Nanobody recognition of CheW

The target was the chemotaxis protein CheW from Angelakisella massiliensis. Its binding site combined a largely hydrophobic strand surface and a neighbouring helix with loops bearing polar and acidic side chains.

Target sequence: MEEHYLVEAEEGALTVPSELEDAERKEKYLLFTSNQLLFGVQVKYTLEIINGYSFTTLPLVPSYIRGIINLRGQIIPIIDVRSMLGGEKTENDCIVTLNIEDNILGLLVDSVERIIELDPSTILPSPSKTLNGLVSGMCSLSDEQTMLLLDCAQLLRQP

Starting nanobody (VHH) sequence: QVQLVESGGGLVQAGGSLRLSCAASGSISSIFVMGWYRQAPGKQREVVATSLSGDSTIYADSVKGRFTISRDNDKNTVDLQMNNLKPEDTADYYCRAILEGDDGELGEYWGQGTQVTVSS

The two are predicted to dock like this:
């Protein structure tokens, strides 16, 4: 009679779902380049990659706002990632659209590369003192590139 | 403007040692990454060693145990101590950095390179 040996009272106590959940907590990141740097954003914020749109320039906005586009009837602000990070303006039309806390915006980037999976615990904290937390971390990838993590929530908090 | 300048290359006998140094100059606020790459004639550029912030370092398998990278954030330098050198270590060695300037510009920078030749 081995029902005692099933330790049913201990099965609930011996269940360690947090360890299994932690081992499976890989997250997906969309990689893109801007100004020869490799950036990552969590895929959960990404909607689509688009190109070929004409920008409508806006007066009296910060210089990193490239303008707006009309995406299927919705007006979407476009952030130039190079300009946001202190560089010169981006000269192409590759846009990654994001949904962040129910706000839709686009990142104008140099190129989109690929999607990867990472354990977030491998991401090192950013040493930045001047970027308002926009670049929140960095990670060495298996192909020996360094990914710089953009904090999508901080995109909404830029002046 | 930010500039990277390498020094310490030269000719050395197999089994010998060299120390490369790279200094980053200009108005620098923070350094994300400094490291060394190399390119042998007819080959693609490859990573040798990388120093990330927080004392994280990464080495190519071919140099582990022989090369040591060290970074000095006060001087904005990265050095590569190369011991037990082999003829296959012969290459142009390049310093690379990802850093933020005082004006908030985040960028990638490369030095002009320094030649290392290891004779048998």
């Amino acid at each position: 009679m081995e029902e005692h040996y099933l330790v049913e009272a201990e099965e609930g106590a011996l269940t360690v779902p947090s360890e299994l959940e932690d081992a499976e907590r890989k997250e997906k990141y969309l990689l893109f380049t801007s100004n020869q740097l490799l950036f990552g954003v969590q895929v959960k914020y990404t909607l689509e990659i688009i190109n070929g749109y004409s920008f409508t320039t806006l007066p009296l906005v910060p210089s990193y706002i490239r303008g707006i586009i009309n995406l299927r009837g919705q007006i979407i602000p476009i952030i130039d990632v190079r300009s946001m990070l202190g560089g010169e303006k981006t000269e192409n039309d590759c846009i990654v659209t994001l949904n962040i806390e129910d706000n839709i915006l686009g990142l104008l980037v140099d190129s989109v590369e690929r999607i990867i999976e990472l354990d977030p615990s491998t991401i090192l904290p950013s040493p930045s003192k001047t970027l308002n937390g926009l670049v929140s971390g960095m990670c060495s990838l298996s192909d020996e590139q360094t990914m710089l993590l953009l904090d999508c929530a901080q995109l909404l908090r830029q002046p | 403007q930010v500039q990277l300048v390498e020094s310490g290359g030269g000719l050395v006998q197999a089994g010998g040692s060299l120390r490369l140094s790279c200094a980053a100059s200009g108005s620098i606020s923070s350094i994300f990454v400094m490291g060394w790459y190399r390119q042998a004639p007819g080959k693609q550029r490859e990573v040798v060693a990388t120093s990330l912030s927080g004392d994280s370092t990464i080495y190519a398998d071919s140099v582990k145990g022989r090369f040591t990278i060290s970074r000095d954030n006060d001087k904005n330098t990265v050095d590569l101590q190369m011991n037990n050198l082999k003829p296959e270590d012969t290459a142009d060695y390049y310093c690379r950095a990802i850093l933020e300037g005082d004006d908030g510009e985040l960028g990638e920078y490369w030095g002009q390179g320094t030649q290392v030749t290891v004779s048998s």

All structures and binding effects described here were computed, not measured. Residues are numbered sequentially along each chain rather than by an antibody scheme. Each variant was compared with the working design from which it was made, meaning the best design at that point.

1. The combination of V33H in CDR1 with E105M, G107L and E108I in CDR3 sharply decreased predicted affinity. Binder V33 had rested against target T146, and binder E105 against target G86 and G87, while the other two residues had only grazed the area around target L37. The variant could not be placed reliably, so no single mutation could be blamed.

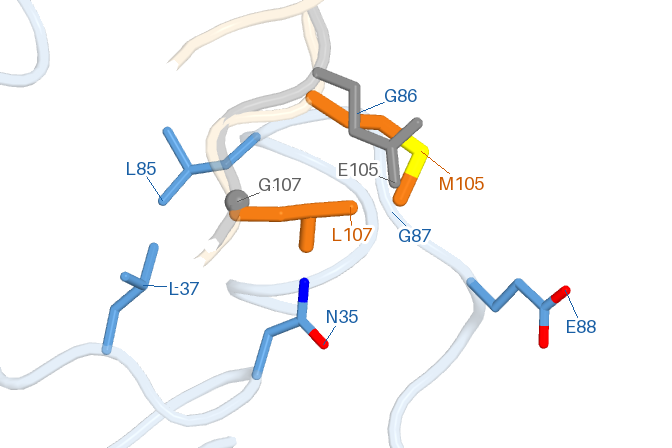
E105M and G107L are overlaid on the earlier pose near target L37 and L85–E88, with old side chains gray, new ones orange and target residues blue. In every panel, a dashed line is a polar contact in that particular model; the text follows the consensus of the predictions, so the two can differ.

2. F32L in CDR1 with D102L in CDR3 also caused a large decrease in predicted affinity. The ring of binder F32 had covered target P127, S128, V135 and M138; leucine reached target T130 but lost S128 and V135. Binder E100 also lost its hydrogen bonds to target S128 and T130. Since binder position 102 made no steady contact in either form, removal of the ring was the likelier cause, though it was not tested alone.

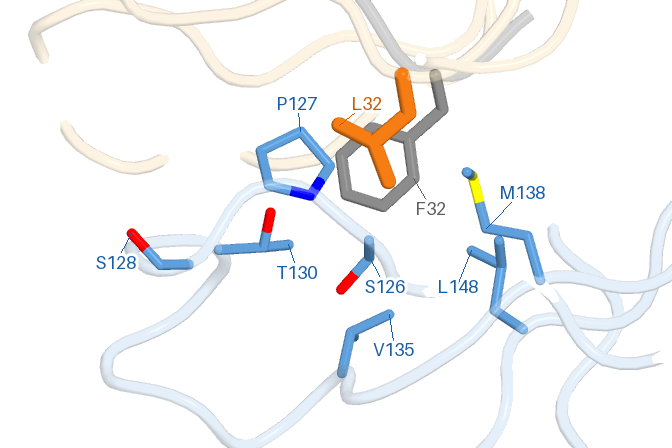
F32L is shown among target P127, S128, T130, V135 and M138.

3. With L106W and E108L in CDR3, predicted affinity fell steeply. Binder L106 had nestled among target L37, F39 and L85, forming a backbone-to-backbone hydrogen bond with L85. Tryptophan may have been too bulky for this hydrophobic patch, but no dependable pose emerged, and E108L may have contributed.

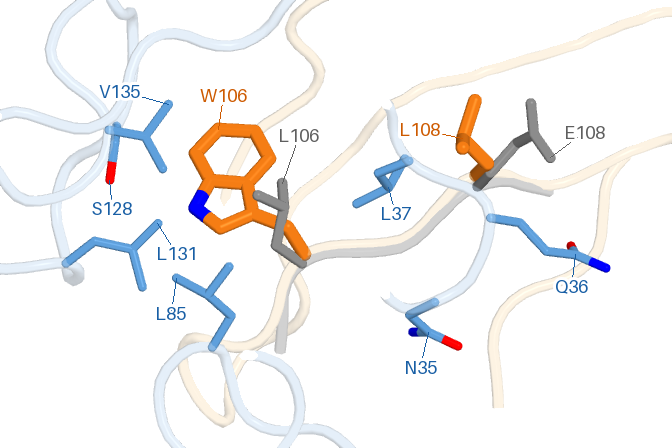
L106W and E108L are superimposed on the earlier pose beside target Q36, L37 and L85.

4. The single CDR2 mutation L52R greatly decreased predicted affinity. The leucine had lain against target L124 and M138, whereas the arginine variant had no well-defined binding mode. A long, charged side chain was probably a poor match for these nonpolar partners.

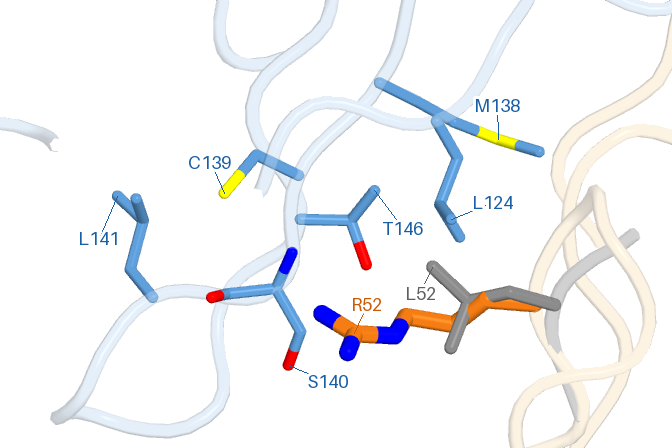
L52R is overlaid on the earlier pose near target L124, M138 and S140.

5. A variant carrying S30D in CDR1 and I98V, E105D and G107R in CDR3 showed a large drop in predicted affinity. Binder S30 had touched target P127, and binder I98 had touched target L37. Placing a charge beside the proline or shortening the leucine's hydrophobic partner could have hurt, but the modelled complex was too uncertain to tell. The starting sequence remained the working design.

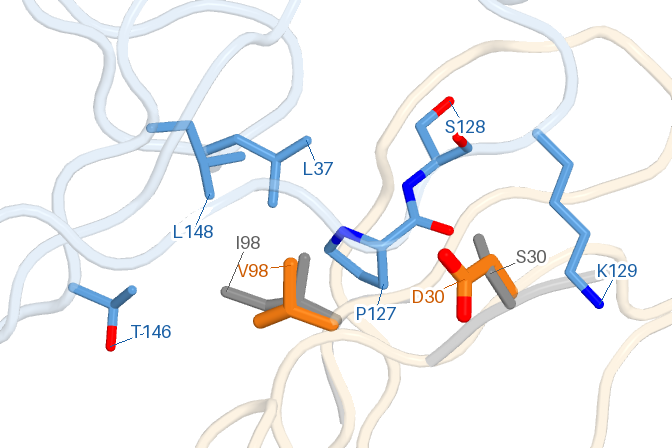
I98V and S30D appear on the earlier pose with target L37 and P127.

6. Predicted affinity increased with D102E and E108V in CDR3, and both entered the working design. Binder E108 had only brushed target Q36 and L37, but valine settled against both, plausibly extending the hydrophobic interface. Binder E100 gained a hydrogen bond to the backbone of target K129, and binder L106 reached target L131. Binder position 102 still lacked a steady contact, although the effects of the two mutations were not separated.

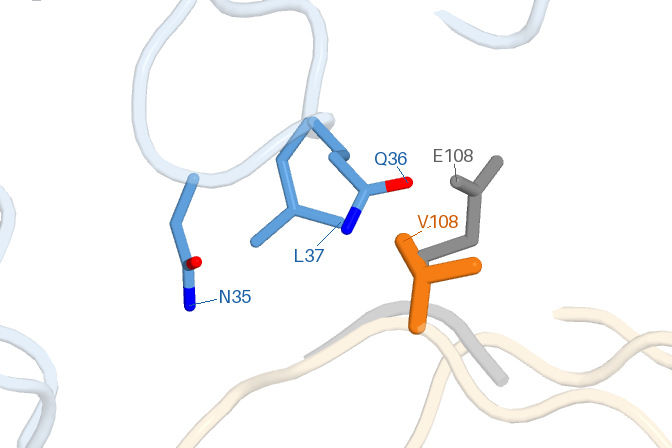
E108V is shown beside target N35, Q36 and L37.

7. I58R in CDR2 decreased predicted affinity and was not kept. Isoleucine had leaned on target S140; arginine formed hydrogen bonds to target S140 and the S142 backbone, plus a salt bridge with target D143. Across the interface, however, binder E100 lost its hydrogen bonds to the backbone of target K129 and T130, which may have outweighed these gains.

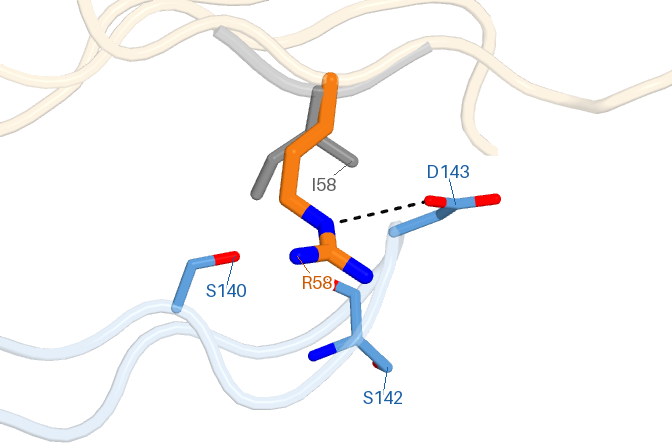
I58R is shown with target S140, S142 and D143.

8. Together, F32H in CDR1, S53F in CDR2, and G104S and V108I in CDR3 markedly decreased predicted affinity. Binder F32 had occupied a mostly nonpolar surface that included target V135, M138 and L148, where histidine may have been too polar. Binder S53 and G104 had only skimmed the target, and larger residues might have crowded it. Without a reliable pose, the cause remained open.

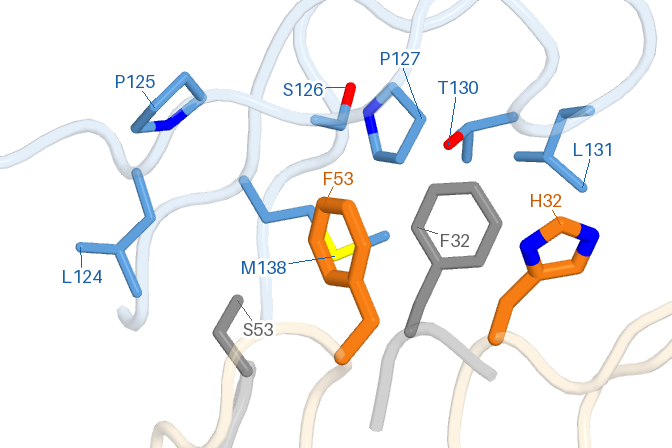
F32H and S53F are shown near target L124, P125, P127 and M138.

9. Pairing V33H in CDR1 with E105N in CDR3 produced a large decrease in predicted affinity. The original residues had met target T146 and G86, respectively, and their replacements could not be located with confidence. V33H had also been present in variant 1, suggesting that histidine fitted poorly there, but both variants changed binder position 105 as well.

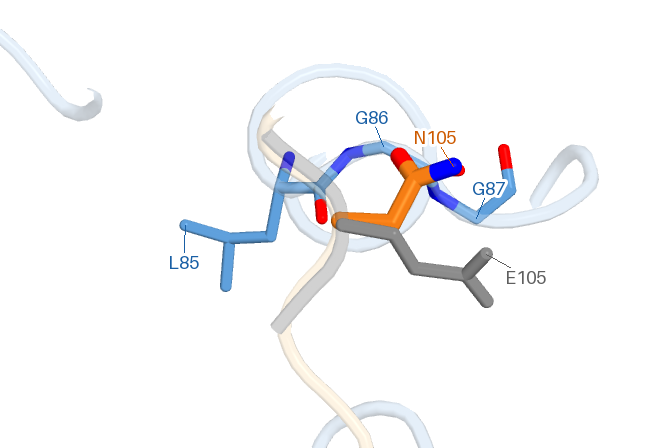
E105N is overlaid on the earlier pose beside target L85, G86 and G87.

10. Predicted affinity decreased sharply with S30V and V33Q in CDR1 plus E100D and E105F in CDR3. Binder E100 had formed hydrogen bonds along the target's S128–T130 loop, and binder S30 had bonded to the backbone of target P127. Aspartate keeps glutamate's charge but is one methylene shorter, so it may have fallen short of the loop. No trustworthy structure was available to distinguish this from the other changes.

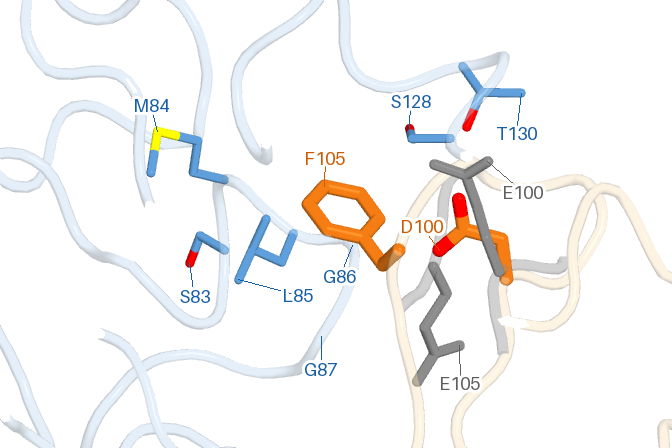
E100D and E105F appear on the earlier pose with target G86, S128 and T130.

11. G101T alone, in CDR3, increased predicted affinity and joined the working design. Glycine and threonine both made only glancing contact with target T130, so the contacts did not explain the gain. The branched residue may have restricted the flexibility of the loop next to binder E100.

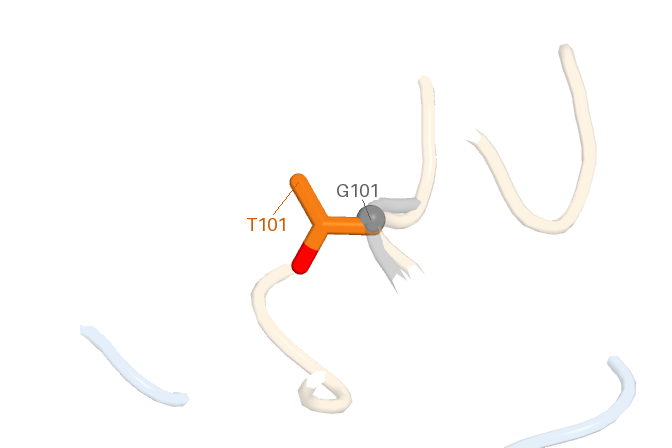
G101T is shown with no target residue close enough to be drawn.

12. I31E in CDR1 and S56R in CDR2 brought a steep decrease in predicted affinity. The old residues had lain at the fringe of the interface, near target P127 and L124, respectively, and the variant gave no convincing pose. Loss of such light contacts hardly explained the result, though new charges beside nonpolar residues may have been costly.

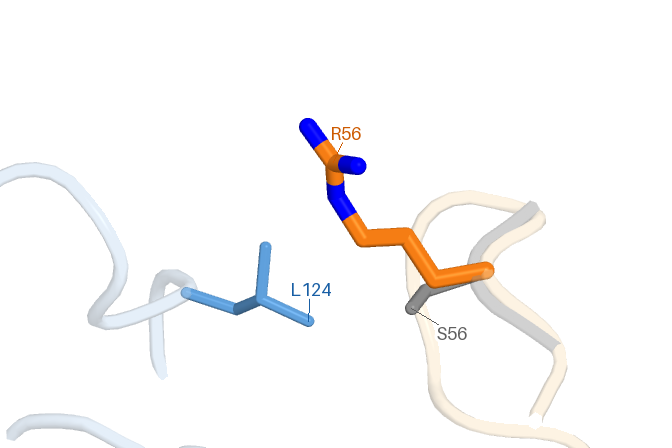
S56R is superimposed on the earlier pose next to target L124.

13. Combining L52T, I58V and Y59F in CDR2 with E102N in CDR3 greatly decreased predicted affinity. Binder L52 had contacted target L124 and M138, and binder I58 had contacted target S140; the other two residues were peripheral. The new arrangement was uncertain, but a loss of hydrophobic contact at binder position 52 would be consistent with variant 4.

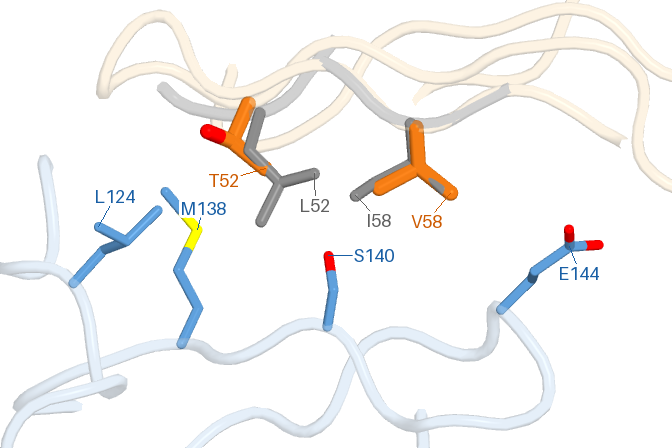
L52T and I58V are overlaid on the earlier pose near target L124, M138 and S140.

14. I58R, now in the design containing T101, again decreased predicted affinity and was set aside. This time the CDR2 arginine exchanged isoleucine's contact with target S140 for a hydrogen bond to the backbone of target L141, without a salt bridge. That bond may not have repaid the cost of drawing a charged group out of water.

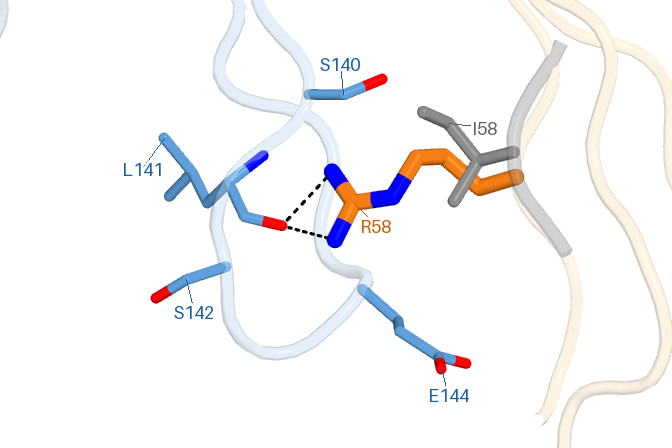
I58R is shown near target S140, L141, S142 and E144.

15. With S30A in CDR1, S56H and I58R in CDR2, and E105T in CDR3, predicted affinity increased, and all four were retained. Binder A30 stayed against target P127 without serine's hydrogen bond, and binder T105 preserved the contact with target G86. Binder H56 lay against target L124, which serine had scarcely reached, while binder R58 formed a hydrogen bond with target S140 and a salt bridge with target D143. Elsewhere, binder L52 reached target T146, and the backbone of binder T101 formed a hydrogen bond with target T130. Because I58R alone had twice been unfavorable, the gain presumably depended on one or more accompanying mutations.

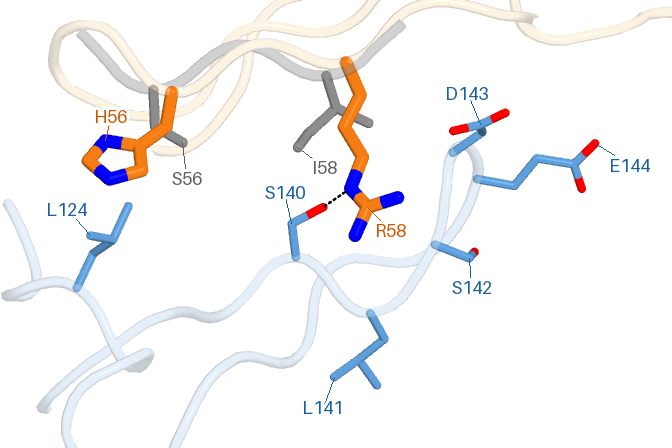
I58R and S56H are shown with target L124, S140, S142 and D143.

Variant 15 was the best design overall, with predicted affinity far above that of the start and a confidently modelled interface. It carried S30A, S56H, I58R, G101T, D102E, E105T and E108V.

Final sequence: QVQLVESGGGLVQAGGSLRLSCAASGSISAIFVMGWYRQAPGKQREVVATSLSGDHTRYADSVKGRFTISRDNDKNTVDLQMNNLKPEDTADYYCRAILETEDGTLGVYWGQGTQVTVSS

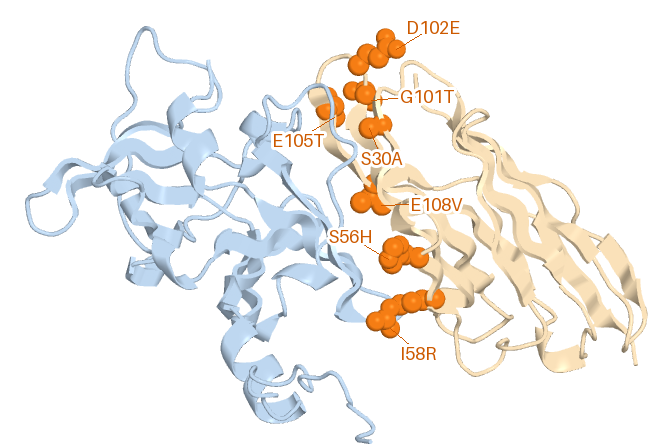
The whole final complex is shown with the target pale blue, the binder pale orange and the side chains that differ from the start as orange spheres.

Against this CheW site, the predictions favored a hydrophobic core on the binder: an aromatic F32 over target P127, V135 and M138, an aliphatic L52 against target L124 and M138, and L106 among target L37, F39 and L85. Beside this core, they favored binder E100, long enough to form hydrogen bonds with the target's S128–T130 loop, followed by T101, the only improvement isolated by a single mutation. Binder V108 near target L37 and binder H56 near target L124 belonged to favorable combinations, as did binder R58 near target D143, although its salt bridge was no guarantee of a gain.

The predictions argued against arginine at binder position 52 and against I58R on its own. Less conclusively, since these changes came in groups, they disfavored replacing binder F32, shortening E100, enlarging L106, putting larger polar residues at position 33, or adding charges at positions 31 and 56.